Interviewer: The target is a START-like domain-containing protein from Bacteroidales.

Target sequence: MNKEKFVAEYELKSVSPALLWPYIGTKNGLADWFADDVQSDGKLFTFYWNKSSQQAHQVAMRTGLYIRFHWLDDEEEKSFFELRITTSELTGYTMLMVTDFAYPDEMDDSRDLWDHQIETLRRKLGV

Starting minibinder: NHRMVERVSLYKKILILRAKAEIVGGSAEGKERKRRMLALADRFADLYYADPSDHIPVSEADLAEYRELV

All structures and binding outcomes discussed here are computed predictions, not measurements.

The first design is L15→I/A19→N. What do those binder residues touch, and how does it fare?

Designer: Both sit in helix 1, where L15 rests against target W49 and L113, and A19 against target H116. The design underperforms the starting sequence in silico. It has no reliable bound arrangement, so I cannot describe new contacts. A β-branched isoleucine or a polar asparagine might suit this helical face poorly, but their effects cannot be separated.

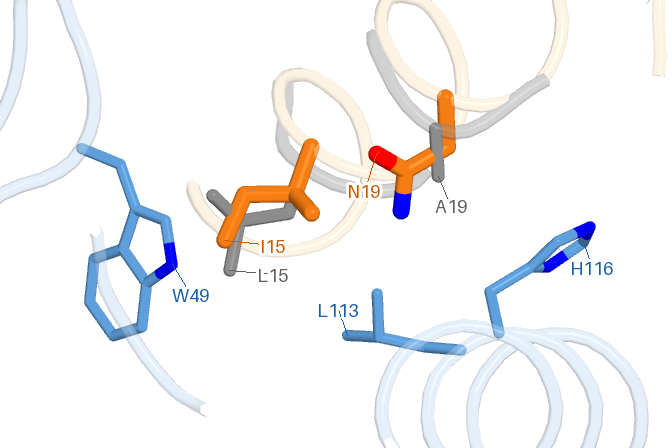
Binder edits L15→I/A19→N, with old side chains in gray, new ones in orange, and target W49, L113 and H116 in blue. Only one of the repeated predictions is pictured each time, with dashes for its possible hydrogen bonds; a bond that most other predictions lack is treated as absent in the text.

Interviewer: What about L15→Y alone, at that same contact with target W49 and L113?

Designer: It is predicted to diminish binding, and the starting sequence remains the incumbent. Again the binder's placement is uncertain. Tyrosine's rigid ring and hydroxyl may fit this hydrophobic patch less well than leucine does.

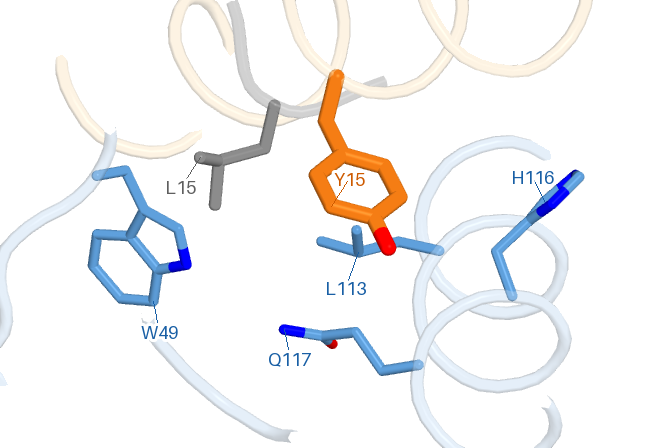
L15→Y beside target W49, L113, H116 and Q117.

Interviewer: What happens with I16→L/Y48→F?

Designer: Binder I16, in helix 1, lies against target D109 and L113. Binder Y48, in helix 2, hydrogen-bonds to target Q54, D73 and the S53 backbone. This design far outperforms the incumbent in silico, and both edits carry forward. L16 adds target D112 to its neighbors, F48 simply leans on target Q54, and binder K12 now reaches target L113. Leucine favors helices more than isoleucine does and may seat this one better, though neither edit can take the credit alone.

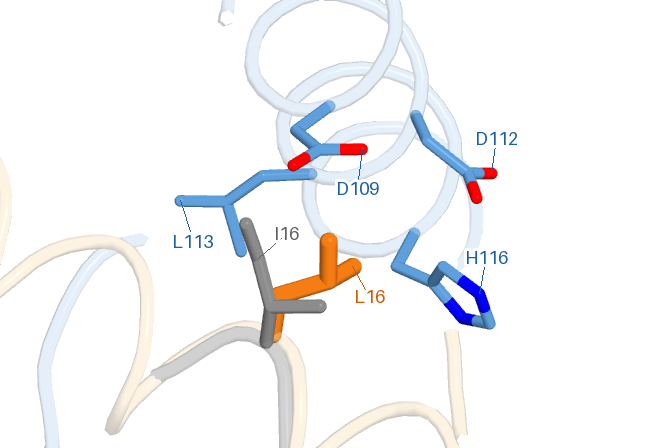
I16→L with target D109, D112, L113 and H116.

Interviewer: So binder L16 now touches target D109, D112 and L113. How does L16→T compare?

Designer: It is predicted to diminish binding sharply, so leucine stays. T16 only grazes target D109 and L113, and binder E6 loses its hydrogen bond to target Y103. Threonine is probably too short and polar to cover this surface.

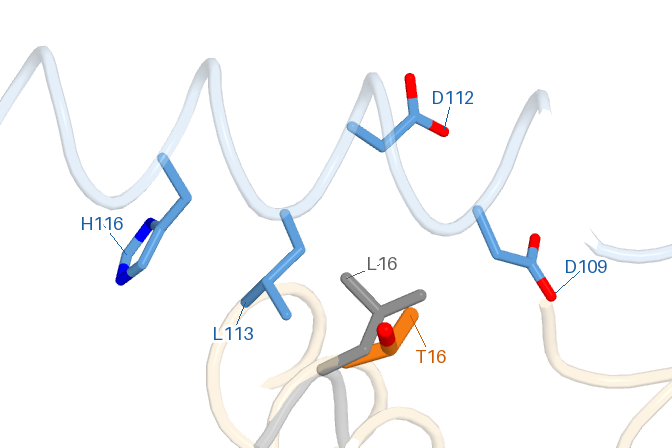
L16→T facing target D109, D112, L113 and H116.

Interviewer: And E6→Y, in the binder's first strand?

Designer: E6 forms a salt bridge with target K3 and hydrogen bonds with target Y103 and the E75 backbone, while sitting near the negative charges of target D74 and E75. In silico, the edit underperforms by a wide margin and is dropped. Y6 lies against target E75 and Y103 without those polar links, and binder H55 loses its hydrogen bond to target E75. Glutamate's partners seem to outweigh any repulsion from its acidic neighbors.

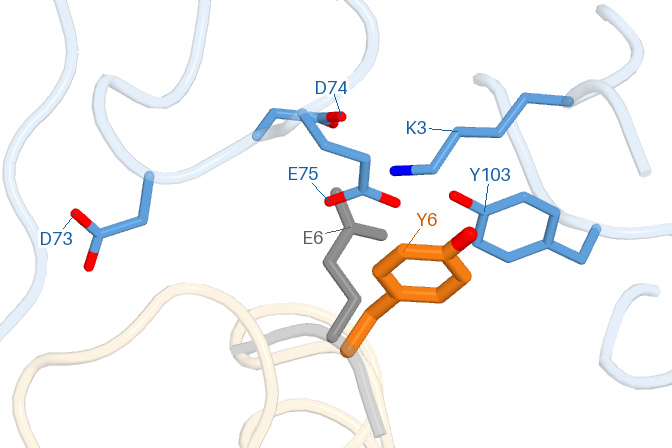
E6→Y among target K3, D73, D74, E75 and Y103.

Interviewer: How does S9→Q fare?

Designer: Binder S9, early in helix 1, hydrogen-bonds to target E106. The edit is predicted to diminish binding, so serine remains. Q9 touches target Y103 and E106 but lacks that bond. Binder Y49 gains contact with target K51, while binder E6 loses its bond to target Y103. A short side chain may be better placed to donate a hydrogen bond here.

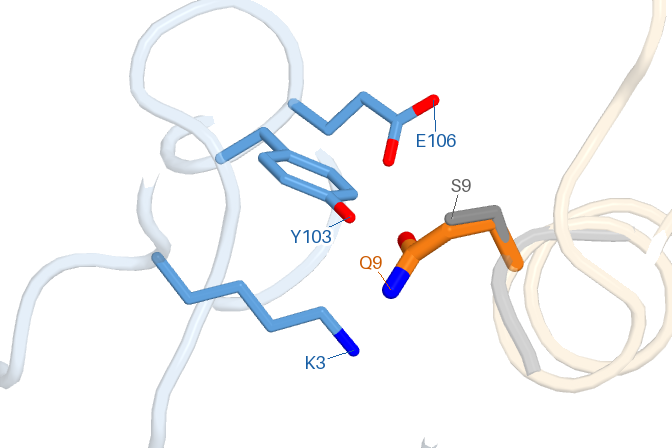
S9→Q near target K3, Y103 and E106.

Interviewer: R18→D/K20→E reverses two charges on helix 1. What follows?

Designer: In the incumbent, R18 rests on target N50 and K20 forms a salt bridge with target D112. The design underperforms heavily in silico, and neither edit is kept. No dependable complex emerges, so the reason is conjecture: E20 could repel target D112, and aspartate at 18 could weaken the helix.

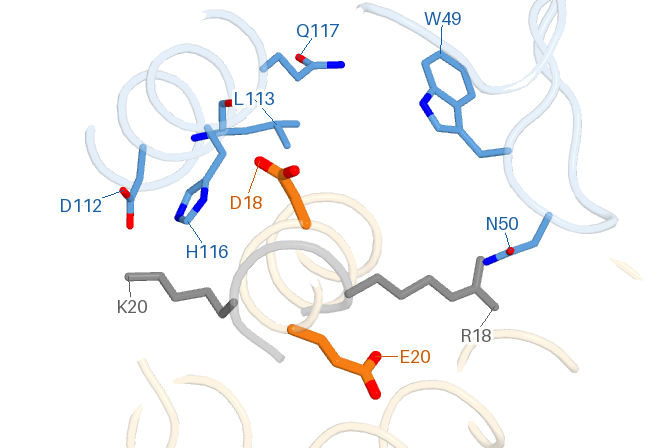
R18→D/K20→E superimposed on the earlier design's pose, with target W49, N50, D112 and H116.

Interviewer: What does F48→Q do?

Designer: Binder F48 leans on target Q54. The edit is predicted to boost binding, making this design the incumbent. Q48 only brushes target S52 and Q54. Elsewhere, binder K12 gains a hydrogen bond to target S110 and binder D46 a salt bridge to target K51, although binder E6 loses its bond to target Y103. Glutamine's own contacts do not explain the gain. Perhaps removing a ring from this polar edge lets the binder settle differently.

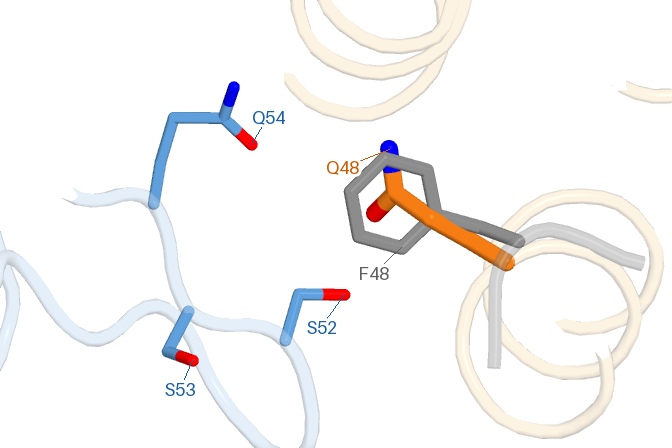
F48→Q alongside target S52, S53 and Q54.

Interviewer: How about K12→R/K13→Y, back on helix 1?

Designer: Binder K12 pairs with target D100, hydrogen-bonds to target S110 and the F101 backbone, and touches target L113. Binder K13 pairs with target E106. The design underperforms in silico, so both lysines stay. R12 keeps all but the bond to target S110, and Y13 meets target E106 through packing and a hydrogen bond. Binder E6 regains its bond to target Y103. The cost could come from arginine's broader tip or from the lost charge at 13.

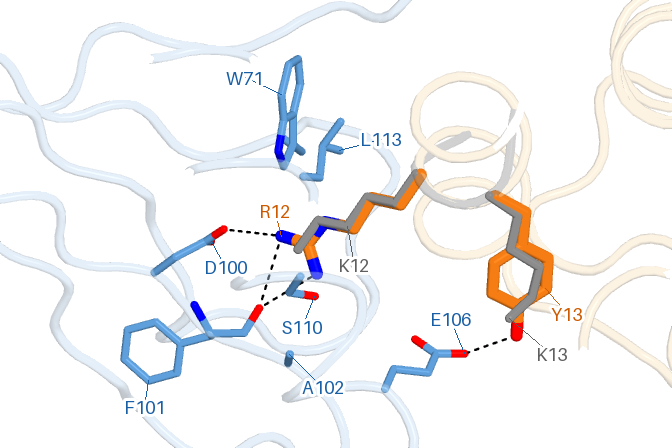
K12→R/K13→Y with target D100, F101, E106, S110 and L113.

Interviewer: What is the prediction for Y11→T/D42→R?

Designer: Binder Y11, in helix 1, lies against target W49 and Q54, while D42, in helix 2, hardly reaches target K51. Predicted binding is essentially unchanged, and the incumbent stands. T11 keeps both neighbors and hydrogen-bonds to target Q54, whereas R42 finds no lasting partner. Binder Q48 gains a bond to target S52, but binder V8 leaves target D74 and binder K12 loses its bonds to target F101 and S110. The gains and losses may cancel.

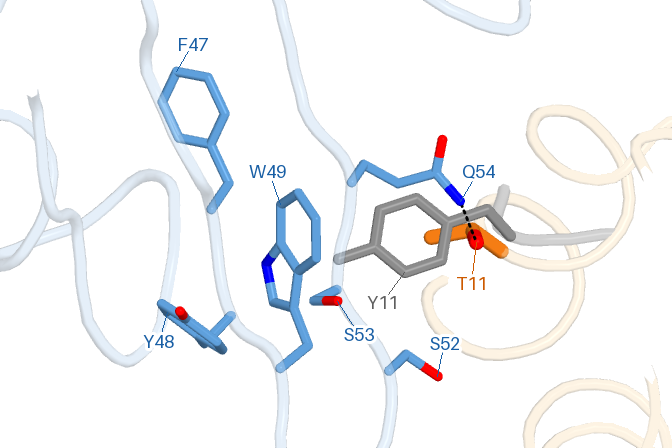
Y11→T beside target W49, S52, S53 and Q54.

Interviewer: And S59→P?

Designer: S59 sits in the binder's second strand, with no persistent target contact. The design roughly matches the incumbent in silico and is not adopted. Proline has no regular partner either, which may be why its rigidity matters so little.

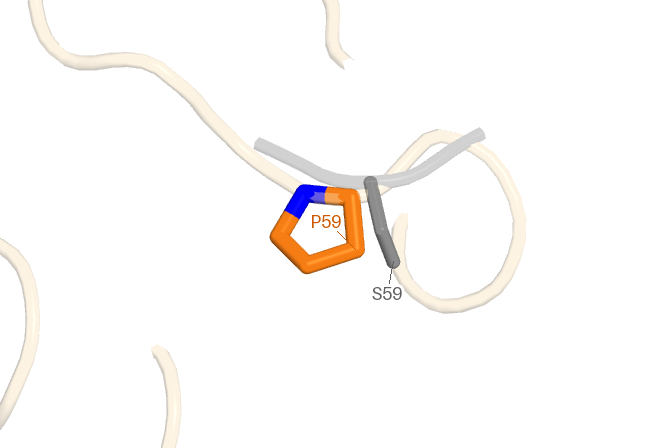
S59→P, with no target residue near enough to draw.

Interviewer: What comes of R7→A/R18→H?

Designer: On helix 1, R7 forms a salt bridge with target D73, and R18 touches target N50. Computed binding stays about level, so the arginines remain. A7 still touches target D73, as binder D54 now does, and H18 rests on target W49. Binder V8 again leaves target D74, and binder K12 loses its two hydrogen bonds. Neither arginine appears essential, though the new contacts may be compensating.

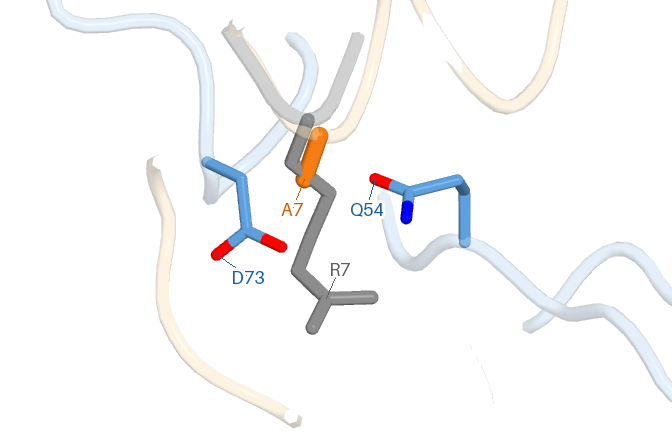
R7→A near target Q54 and D73.

Interviewer: Suppose the pair is Y11→T/R18→Y, replacing residues that touch target W49 and Q54, and target N50, respectively?

Designer: It performs about like the incumbent in silico, and neither edit carries forward. T11 again keeps its neighbors and bonds to target Q54, while Y18 only skims target N50. The same trade recurs: binder Q48 bonds to target S52, as binder V8 and K12 lose their links to target D74, F101 and S110. Position 11 apparently does not require an aromatic ring.

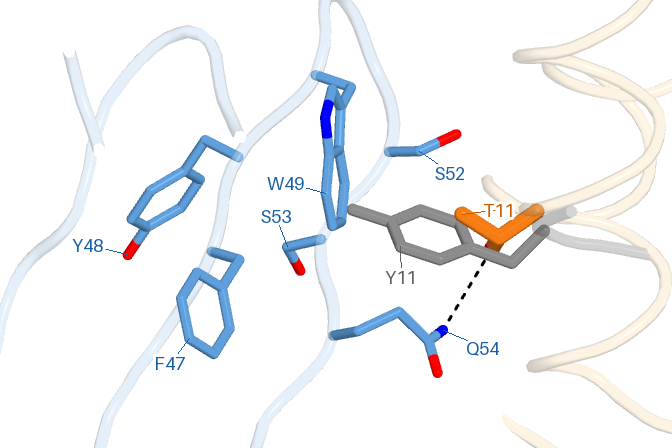
Y11→T shown with target F47, Y48, W49 and Q54.

Interviewer: What happens with L15→W, where leucine meets target W49 and L113?

Designer: Tryptophan is predicted to diminish binding, so leucine is retained. W15 keeps both contacts and extends to target A35 and Q117. Binder R18 gains a salt bridge to target D36 and binder Q48 a bond to target S52, while binder K12 loses its bond to target S110. The large ring may shift the helix, touching more of the target while fitting it less well.

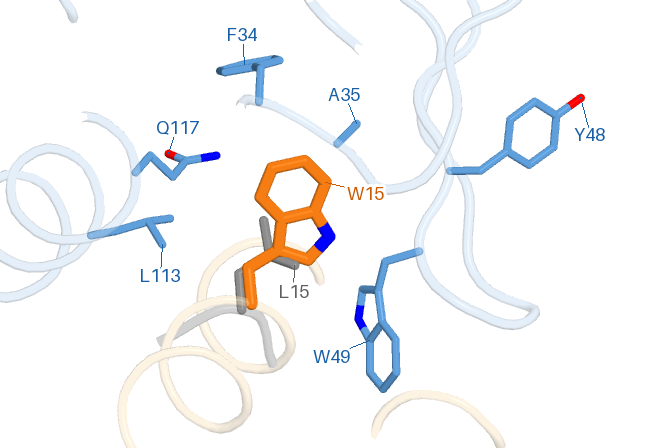
L15→W among target A35, W49, L113 and Q117.

Interviewer: How does Y11→M/Y49→N compare?

Designer: Binder Y11 rests on target W49 and Q54, and binder Y49, in helix 2, has only glancing contact with target K51. This design outperforms the incumbent in silico and replaces it. M11 keeps both neighbors and also reaches target W71. N49 hydrogen-bonds to the backbone of target K51, and binder R18 to that of target W49. Flexible methionine may conform well to the two tryptophans, but the new backbone bonds could matter as much.

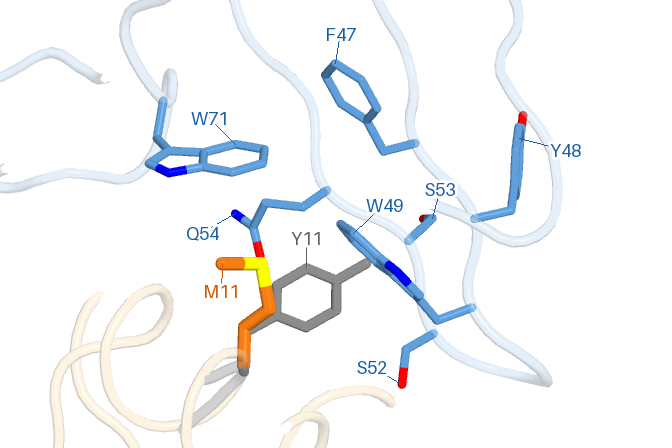
Y11→M with target W49, Q54 and W71.

Interviewer: And L15→Y/A45→N?

Designer: Binder L15 still meets target W49 and L113, and A45, in helix 2, touches target K51. The pair is predicted to diminish binding greatly and is set aside. Y15 adds target Q117 to its contacts, N45 and binder Q48 bond to target S52, and binder Y66 settles against target D109. However, binder K12 and R18 lose their bonds to the target backbone, and binder E6 no longer packs against target E75. A ring at 15 again seems a poor fit, though N45 may contribute.

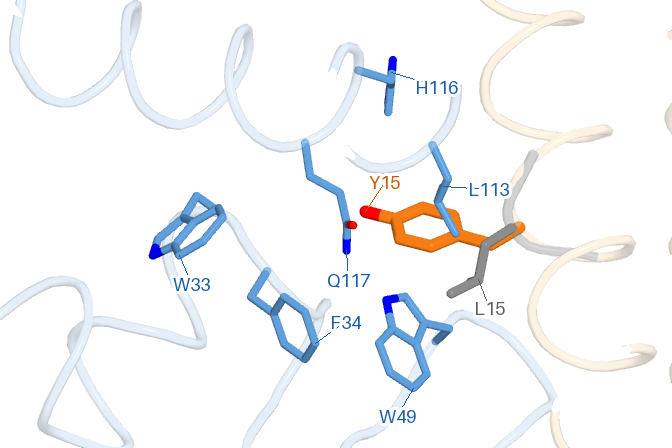
L15→Y amid target W33, F34, W49, L113, H116 and Q117.

Interviewer: Which design comes out best overall?

Designer: The one carrying Y11→M/I16→L/Y48→Q/Y49→N. It far outperforms the starting sequence in silico, and its interface is predicted with confidence.

Final sequence: NHRMVERVSLMKKILLLRAKAEIVGGSAEGKERKRRMLALADRFADLQNADPSDHIPVSEADLAEYRELV

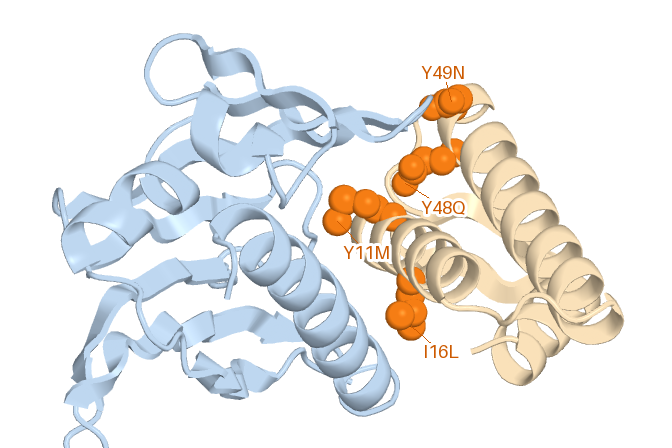
The whole final complex, with the target pale blue, the binder pale orange, and side chains that differ from the start as orange spheres.

Interviewer: What does this target want from a binder?

Designer: The predictions favor an interface carried by helix 1, with nonaromatic hydrophobic side chains facing target W49, W71 and L113. That means leucine at binder positions 15 and 16, and methionine at 11, although its support comes from a paired edit.

Around that core, they favor matched polar partners: binder E6 with target K3, binder S9 and K13 with target E106, binder K12 with target D100, and binder K20 with target D112. Only E6 and S9 among these are backed by single edits. On helix 2, glutamine is preferred to phenylalanine at 48, and asparagine at 49 is favored together with M11.

Binder positions 7, 18, 42 and 59 tolerate some substitutions with little predicted effect. The predictions argue against aromatic rings at 15, threonine at 16, tyrosine at 6, glutamine at 9, arginine at 12 together with tyrosine at 13, and acids at both 18 and 20.